Reshaping a nanobody against a DUF2285 protein

The surface covered by this nanobody was mostly helical, with loops at its edges and a mixture of hydrophobic and polar side chains. It belonged to a DUF2285 domain-containing protein from Sphingomonadaceae. All the structures and changes in binding that follow were predicted by computer, and none was measured.

The target, possibly one domain of the protein: MPCTVFEVRRLAPEASVATRYDQQHFVTYARLLSAERAGADWREAASSILLCDVDRDPDGSRQCWESHLARAHWVVGA

The starting nanobody: QVQLVESGGGLVQAGGSLRLSCAASGSISNILRMGWYRQAPGKQRELVAAILIGDIIEYADSVKGRFTISRDNAKNTVYLQMNSLKPGDTAVYYCNLRLFIGIEIEDYWGQGTQVTVSS

The two are predicted to dock like this:
């Protein structure tokens, strides 16, 4: 499979319907949910999964993690 | 189009076991959730067990330790092994599949299979 890299935005979509961003990032969502289930620290998930620079921008990294995790839960409907 | 075919329900005495199967066919990719819900007469449909993306498994508290969900990805089939059945498990059990169809999220449901647990 060719390596296709989709940019992670600062905030996940808030639309009431699925978006192309969601389809392109469902693996990212899966990794976030797995990390949450494993009890991973949000800083670790933000840096390793969302590629945030947590040390440089902790507030922005937190918001990125929160929005994408919430979106992941919405996408799976659980 | 996706079609779900459930099987394995029936009548069983308390303490017994049943294994439910749900085979999914059609255009299947990007599965978000696959699992089982149940509805008893006069009650709302409730989650029993589901496999989410990331291989996360969720169970209702009332079935933990007694029920086991699993899947065979090659067959697009999900199973529910139900052990130590109680009369309170009596319900119609519905298979659910949630997935992307194109860019849209779709939920598909089976027609349901009756499970009746006699005392």
């Amino acid at each position: 499979m060719p390596c296709t890299v989709f940019e992670v935005r600062r905030l996940a979509p808030e639309a009431s319907v699925a978006t192309r961003y969601d389809q392109q990032h469902f693996v990212t969502y899966a990794r976030l949910l797995s990390a949450e289930r494993a009890g991973a620290d949000w800083r670790e998930a933000a840096s390793s999964i969302l590629l945030c620079d947590v040390d440089r921008d902790p507030d922005g990294s937190r918001q990125c993690w929160e929005s994408h995790l919430a979106r992941a839960h919405w996408v799976v409907g659980a | 189009q996706v079609q779900l075919v459930e099987s394995g329900g029936g009548l069983v005495q308390a303490g017994g076991s049943l294994r439910l199967s749900c085979a999914a066919s059609g255009s299947i990719s990007n599965i978000l959730r696959m699992g089982w819900y149940r509805q008893a007469p006069g009650k709302q449909r409730e989650l029993v067990a589901a496999i989410l993306i990331g291989d996360i498994i969720e169970y209702a508290d009332s079935v933990k330790g007694r029920f086991t969900i699993s899947r065979d990805n090659a067959k697009n089939t999900v199973y529910l092994q139900m052990n130590s059945l109680k009369p309170g498990d009596t319900a119609v059990y519905y298979c659910n599949l949630r997935l992307f169809i194109g860019i849209e999220i779709e939920d598909y449901w089976g027609q349901g299979t009756q499970v009746t647990v006699s005392s």

Residues were numbered sequentially along each chain, without an antibody scheme. A script made each candidate from the incumbent, the best design so far.

The first candidate carried G54Y in CDR2, where the glycine's backbone hydrogen-bonded to target S34. The modelled interaction got weaker. Tyrosine reached target V27, but the bond disappeared and binder I53 lost target Y29, L33 and V76, suggesting that the ring displaced its neighbour.

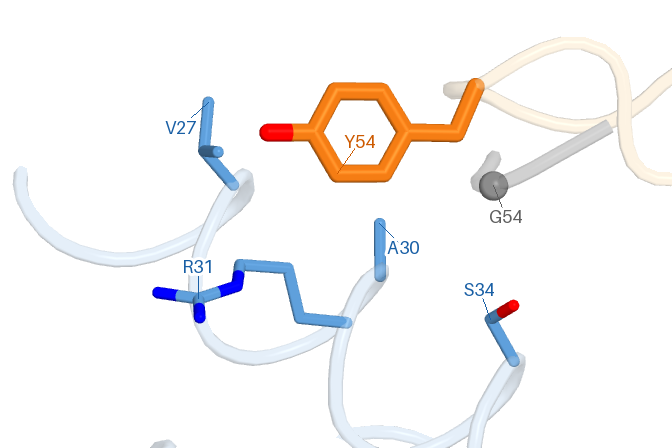
G54Y, with the old residue gray, the new orange, and target V27, A30, R31 and S34 blue. Each close-up shows one of several predicted models, with close polar atoms joined by dashes; the text counts only contacts that most of the models share.

Next came N30I in CDR1 and L52T in CDR2, whose original residues rested against target F26 and A78, respectively. The calculation favored the pair, which became the incumbent. Isoleucine kept F26, perhaps suiting its ring better than a polar amide, and threonine met target V76. The gain came although binder R33 lost its bond to V76 and binder I53 left target Y29 and L33.

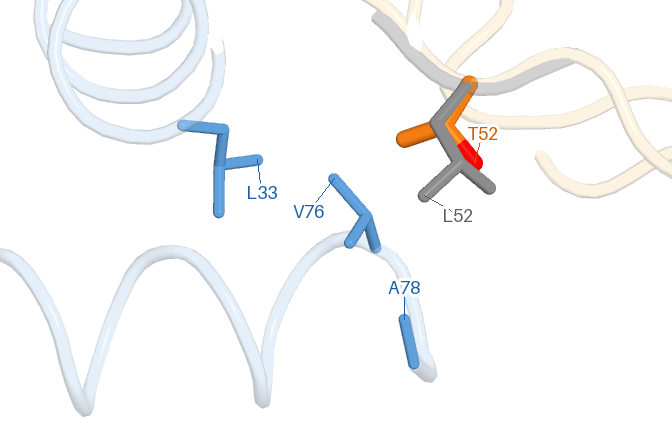
L52T beside target L33, V76 and A78.

G54V added a branched side chain where glycine now only grazed target A30 and S34. It underperformed badly in silico. No reliable pose emerged, possibly because the loop needed glycine's small size or flexibility.

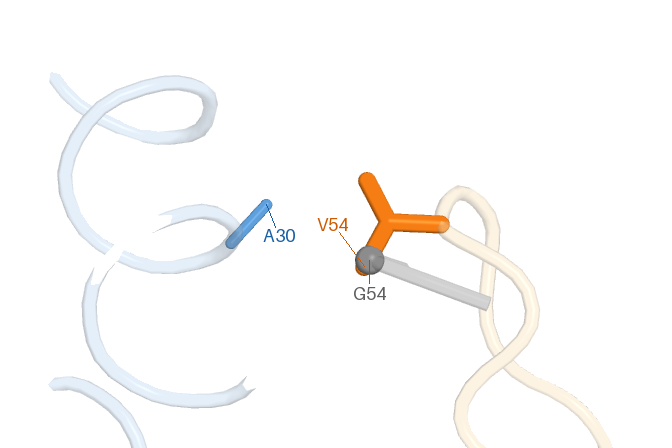
G54V overlaid on the earlier pose, near target A30.

T52N and I105F changed the threonine against target V76 and a CDR3 isoleucine against target A18 and V75. By the model, binding became far less likely. The nanobody could not be placed with confidence, and neither replacement could be singled out.

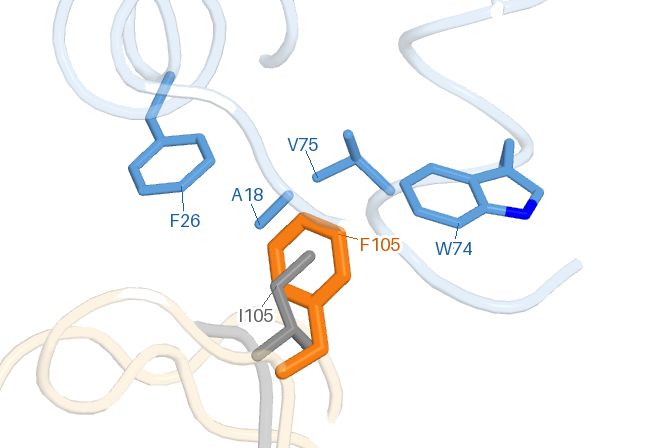
I105F among target A18, F26, W74 and V75.

G54P altered the same glycine, while R98Y removed a CDR3 arginine that bonded to the target's V75 backbone and touched V76 and G77. The calculation strongly disfavored this candidate and found no dependable pose. A constrained loop or the lost arginine could have been responsible.

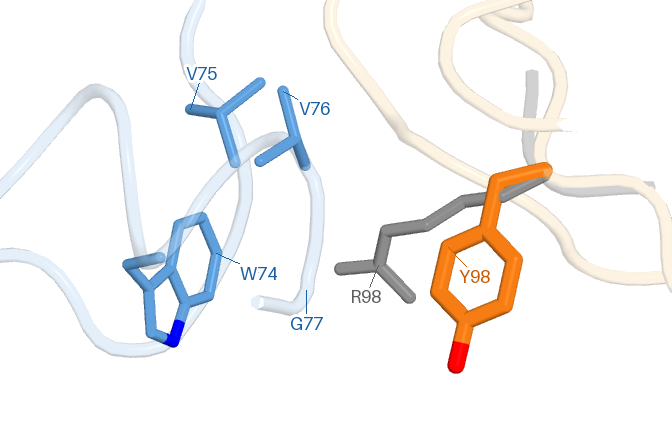
R98Y overlaid on the earlier pose, near target W74 through G77.

In CDR1, I30T replaced the partner of target F26, and R33M an arginine skimming target V76 through A78. The modelled interaction became much weaker. Its geometry was uncertain, though both hydrophobic packing and hydrogen-bonding capacity might have suffered.

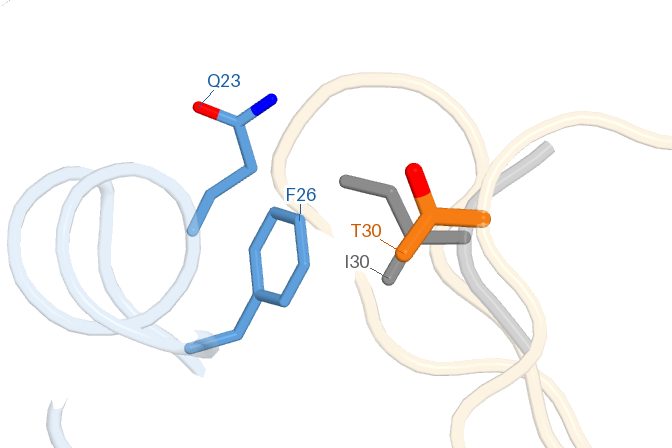
I30T beside target Q23 and F26.

I30V shortened that F26 partner, and I56N changed a CDR2 isoleucine lying across target L33, S34 and R37. This candidate underperformed in silico. Valine retained F26, whereas asparagine lost S34; reduced hydrophobic surface at either position was a plausible cost.

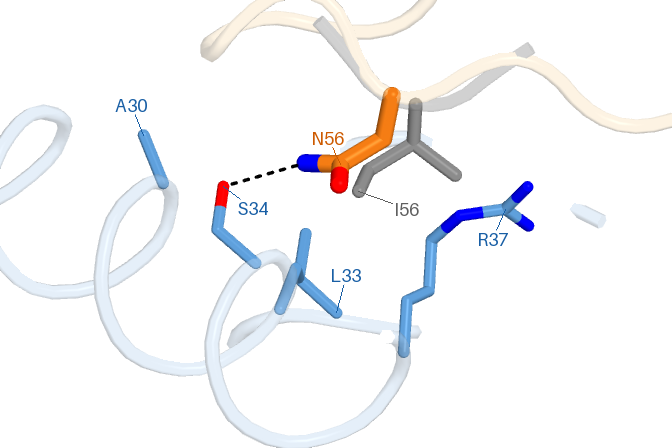
I56N with target A30, L33, S34 and R37.

R98K replaced the arginine bonded to target V75, together with I105L at the contact with target A18 and V75. Predicted binding weakened sharply. Leucine added target W74 and binder F100 gained V75, but lysine merely brushed target V76. The lost backbone bond suggested that charge alone could not substitute for arginine's broad hydrogen-bonding group.

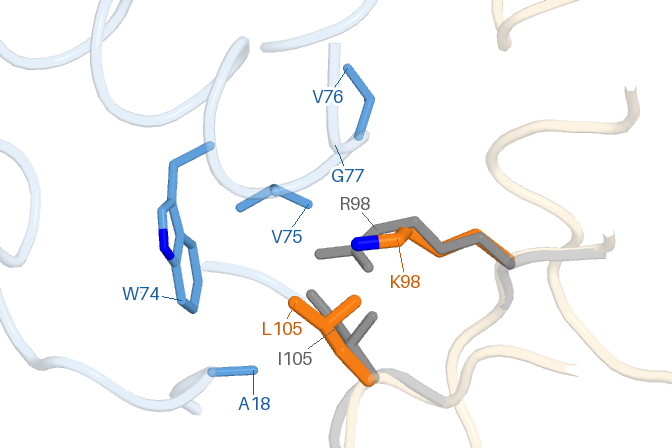
I105L and R98K near target A18 and W74 through G77.

G54R enlarged the glycine near target A30 and S34, while I57V trimmed a residue whose backbone bonded to target R37. The model judged the pair much less likely to bind. There was no trustworthy pose, but the earlier single replacements made position 54 the likelier cause.

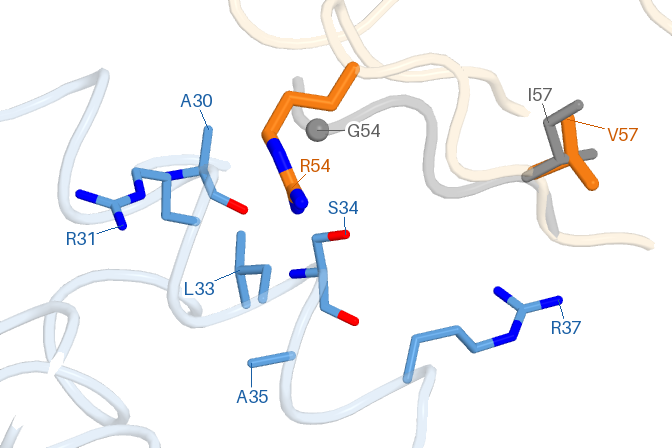
G54R and I57V overlaid on the earlier pose, near target A30, S34 and R37.

I30N restored asparagine against target F26, and I56F put a ring where isoleucine touched target L33, S34 and R37. The combination was heavily disfavored by the calculation. Asparagine still met F26, now joined by binder L32 and F100, but phenylalanine kept only R37. It apparently fitted the helix poorly, and the reversion may have added to the cost.

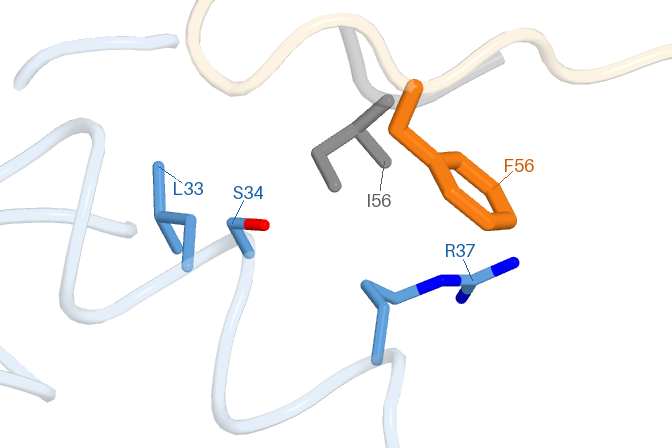
I56F beside target L33, S34 and R37.

I103Q changed a CDR3 residue loosely adjoining target A18 through R20 and Q23, while I105L revisited the contact with target A18 and V75. The computed interaction weakened. Glutamine met R20, leucine added target W74, and binder L32, R33 and F100 gained contacts near the target's C terminus. These gains did not explain the decline.

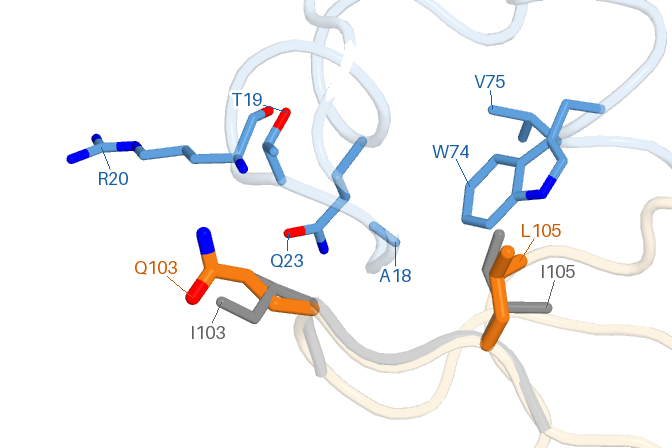
I105L and I103Q with target A18, R20, W74 and V75.

G54R and G102E replaced two glycines, one near target A30 and S34, the other bonded through its backbone to target Q23. This candidate greatly underperformed in silico. With no credible pose, crowding or backbone strain remained conjecture.

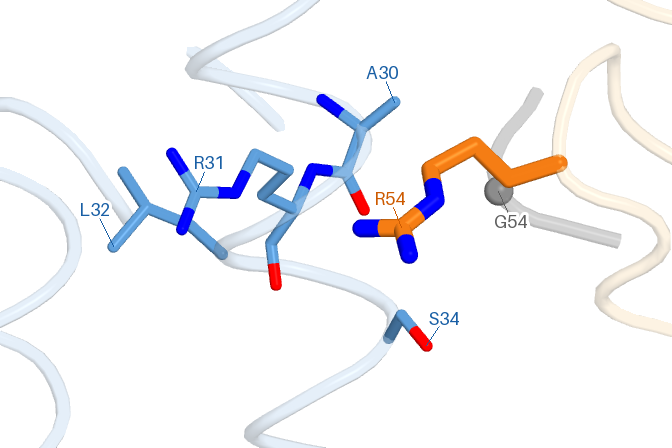
G54R overlaid on the earlier pose, near target A30, R31 and S34.

T52L restored leucine where threonine touched target V76, and I57Y changed the residue bonded through its backbone to target R37. The modelled interaction grew stronger, and both replacements entered the incumbent. Those contacts persisted, while binder R33 regained its bond to the V76 backbone and binder E58 its salt bridge to R37. The benefit may therefore have come through better-positioned neighbours.

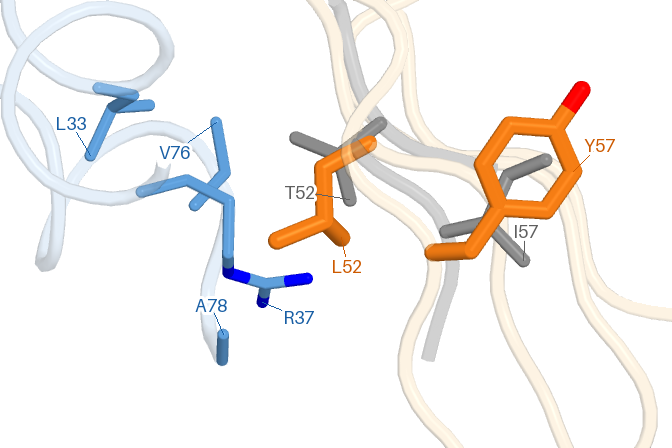
T52L and I57Y with target L33, R37, V76 and A78.

F100N exchanged a CDR3 ring resting on target D22 and Q23 for a small amide. It outperformed the incumbent in silico and took its place. Asparagine hydrogen-bonded to Q23 and touched target F26, and the pose shifted: binder L32, L52 and I53 gained target F26, A30 and V27, respectively. Meanwhile binder I53 left A30, binder I56 left target L33, and binder R33 lost a bond to target G77. A polar partner for Q23 and the reseating both plausibly helped.

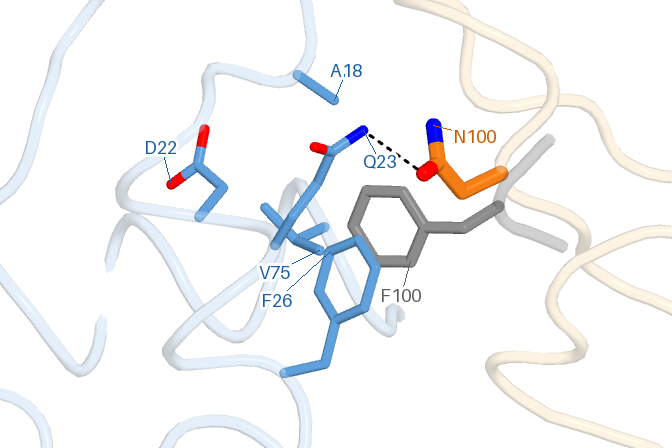
F100N among target A18, D22, Q23, F26 and V75.

Y59V and E104P changed peripheral residues that only brushed target R37 and V17, respectively. The model rated binding far less likely. Valine's backbone bonded to R37 and proline made no lasting contact, but binder N100 lost its bond to target Q23 and binder R98 its packing against target V76. Proline may have distorted CDR3.

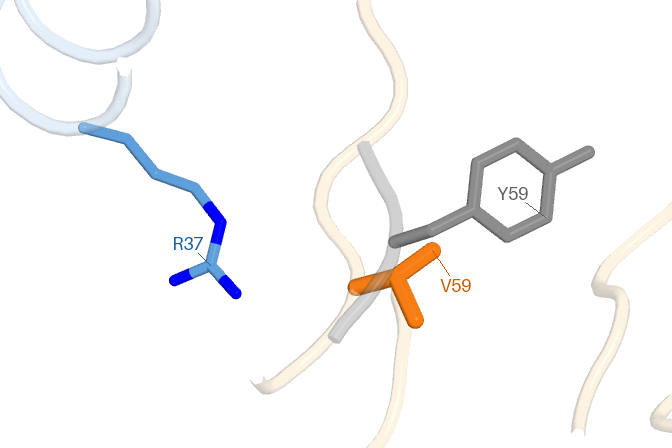
Y59V beside target R37.

I103N replaced a residue that now touched target V17 and paired backbones with target A18, while E104V changed its neighbour near V17. Predicted binding was essentially unchanged, so the incumbent stayed. Asparagine preserved both contacts and valine made no steady one, consistent with this stretch relying largely on its backbone.

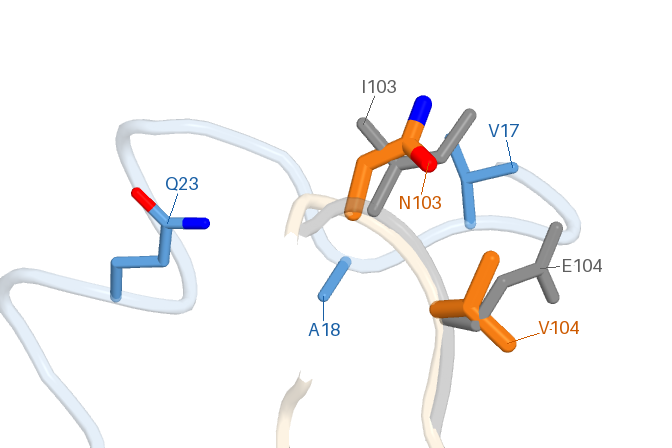
I103N and E104V near target V17, A18 and Q23.

I53V shortened a side chain against target F26 and V27, and N100Y replaced the amide bonded to target Q23. The calculation disfavored them by a wide margin. Valine kept its partners, while tyrosine touched target A18, Q23 and F26 without the hydrogen bond, a likely part of the penalty.

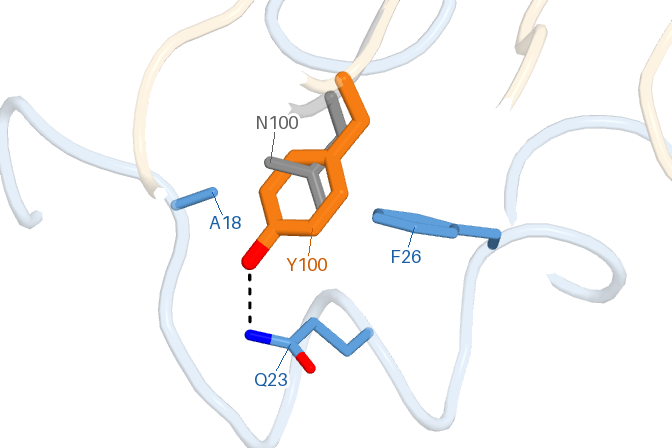
N100Y with target A18, Q23 and F26.

L32F enlarged the CDR1 leucine between target F26 and V75. The modelled interaction got far weaker. Phenylalanine added target V76, and binder R33 and G54 gained hydrogen bonds, but CDR2 rearranged: its L52 and I56 lost target A30, while I53 traded target V27 for A30. The ring probably pushed the nanobody out of its close fit.

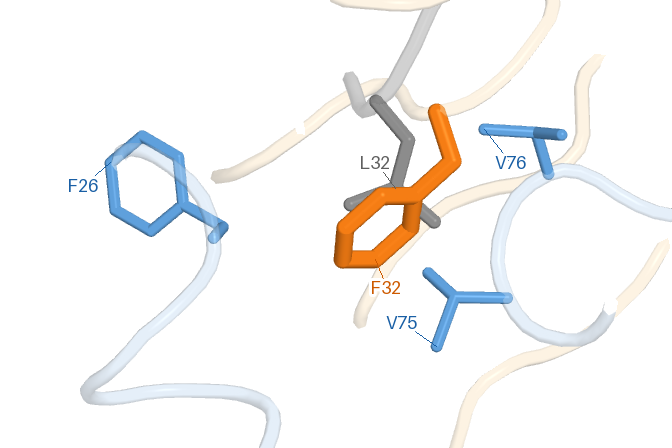
L32F among target F26, V75 and V76.

R33Y removed the arginine bonded to the target's V76 backbone, and I103F changed the residue alongside target V17 and A18. By the model, this candidate was much less likely to bind. No convincing pose remained to explain why, although R33M had accompanied a similar collapse.

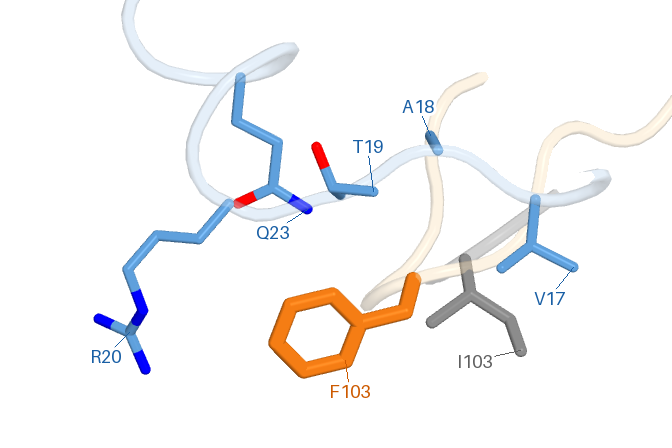
I103F near target V17 through R20 and Q23.

The best design overall carried N30I, I57Y and F100N, with leucine restored at position 52. It far outperformed the start in silico, and its interface was predicted with confidence.

Its sequence: QVQLVESGGGLVQAGGSLRLSCAASGSISIILRMGWYRQAPGKQRELVAAILIGDIYEYADSVKGRFTISRDNAKNTVYLQMNSLKPGDTAVYYCNLRLNIGIEIEDYWGQGTQVTVSS

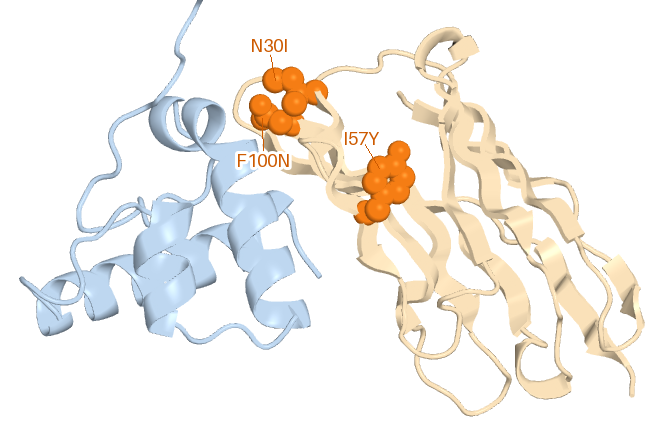
The final complex, target pale blue and binder pale orange, with side chains differing from the start as orange spheres.

The predictions favored aliphatic side chains over the target's hydrophobic surface: binder I30, L32 and I53 around target F26, binder L52 and I56 at target A30, and binder I105 against target A18, W74 and V75. They also favored specific polar partners: binder R33 and R98 bonding to the target's C-terminal backbone, binder E58 pairing with target R37, and a small amide at position 100 meeting target Q23. Binder G102 and I103 supplied backbone bonds, while tyrosine at 57 was favored only as part of a pair.

The clearest things to avoid, by the model, were replacing binder G54 and putting a ring at position 32 or 100. Paired replacements also cautioned against losing either arginine, placing a polar or aromatic residue at 56, or introducing proline at 104. Extra contacts alone did not ensure stronger predicted binding.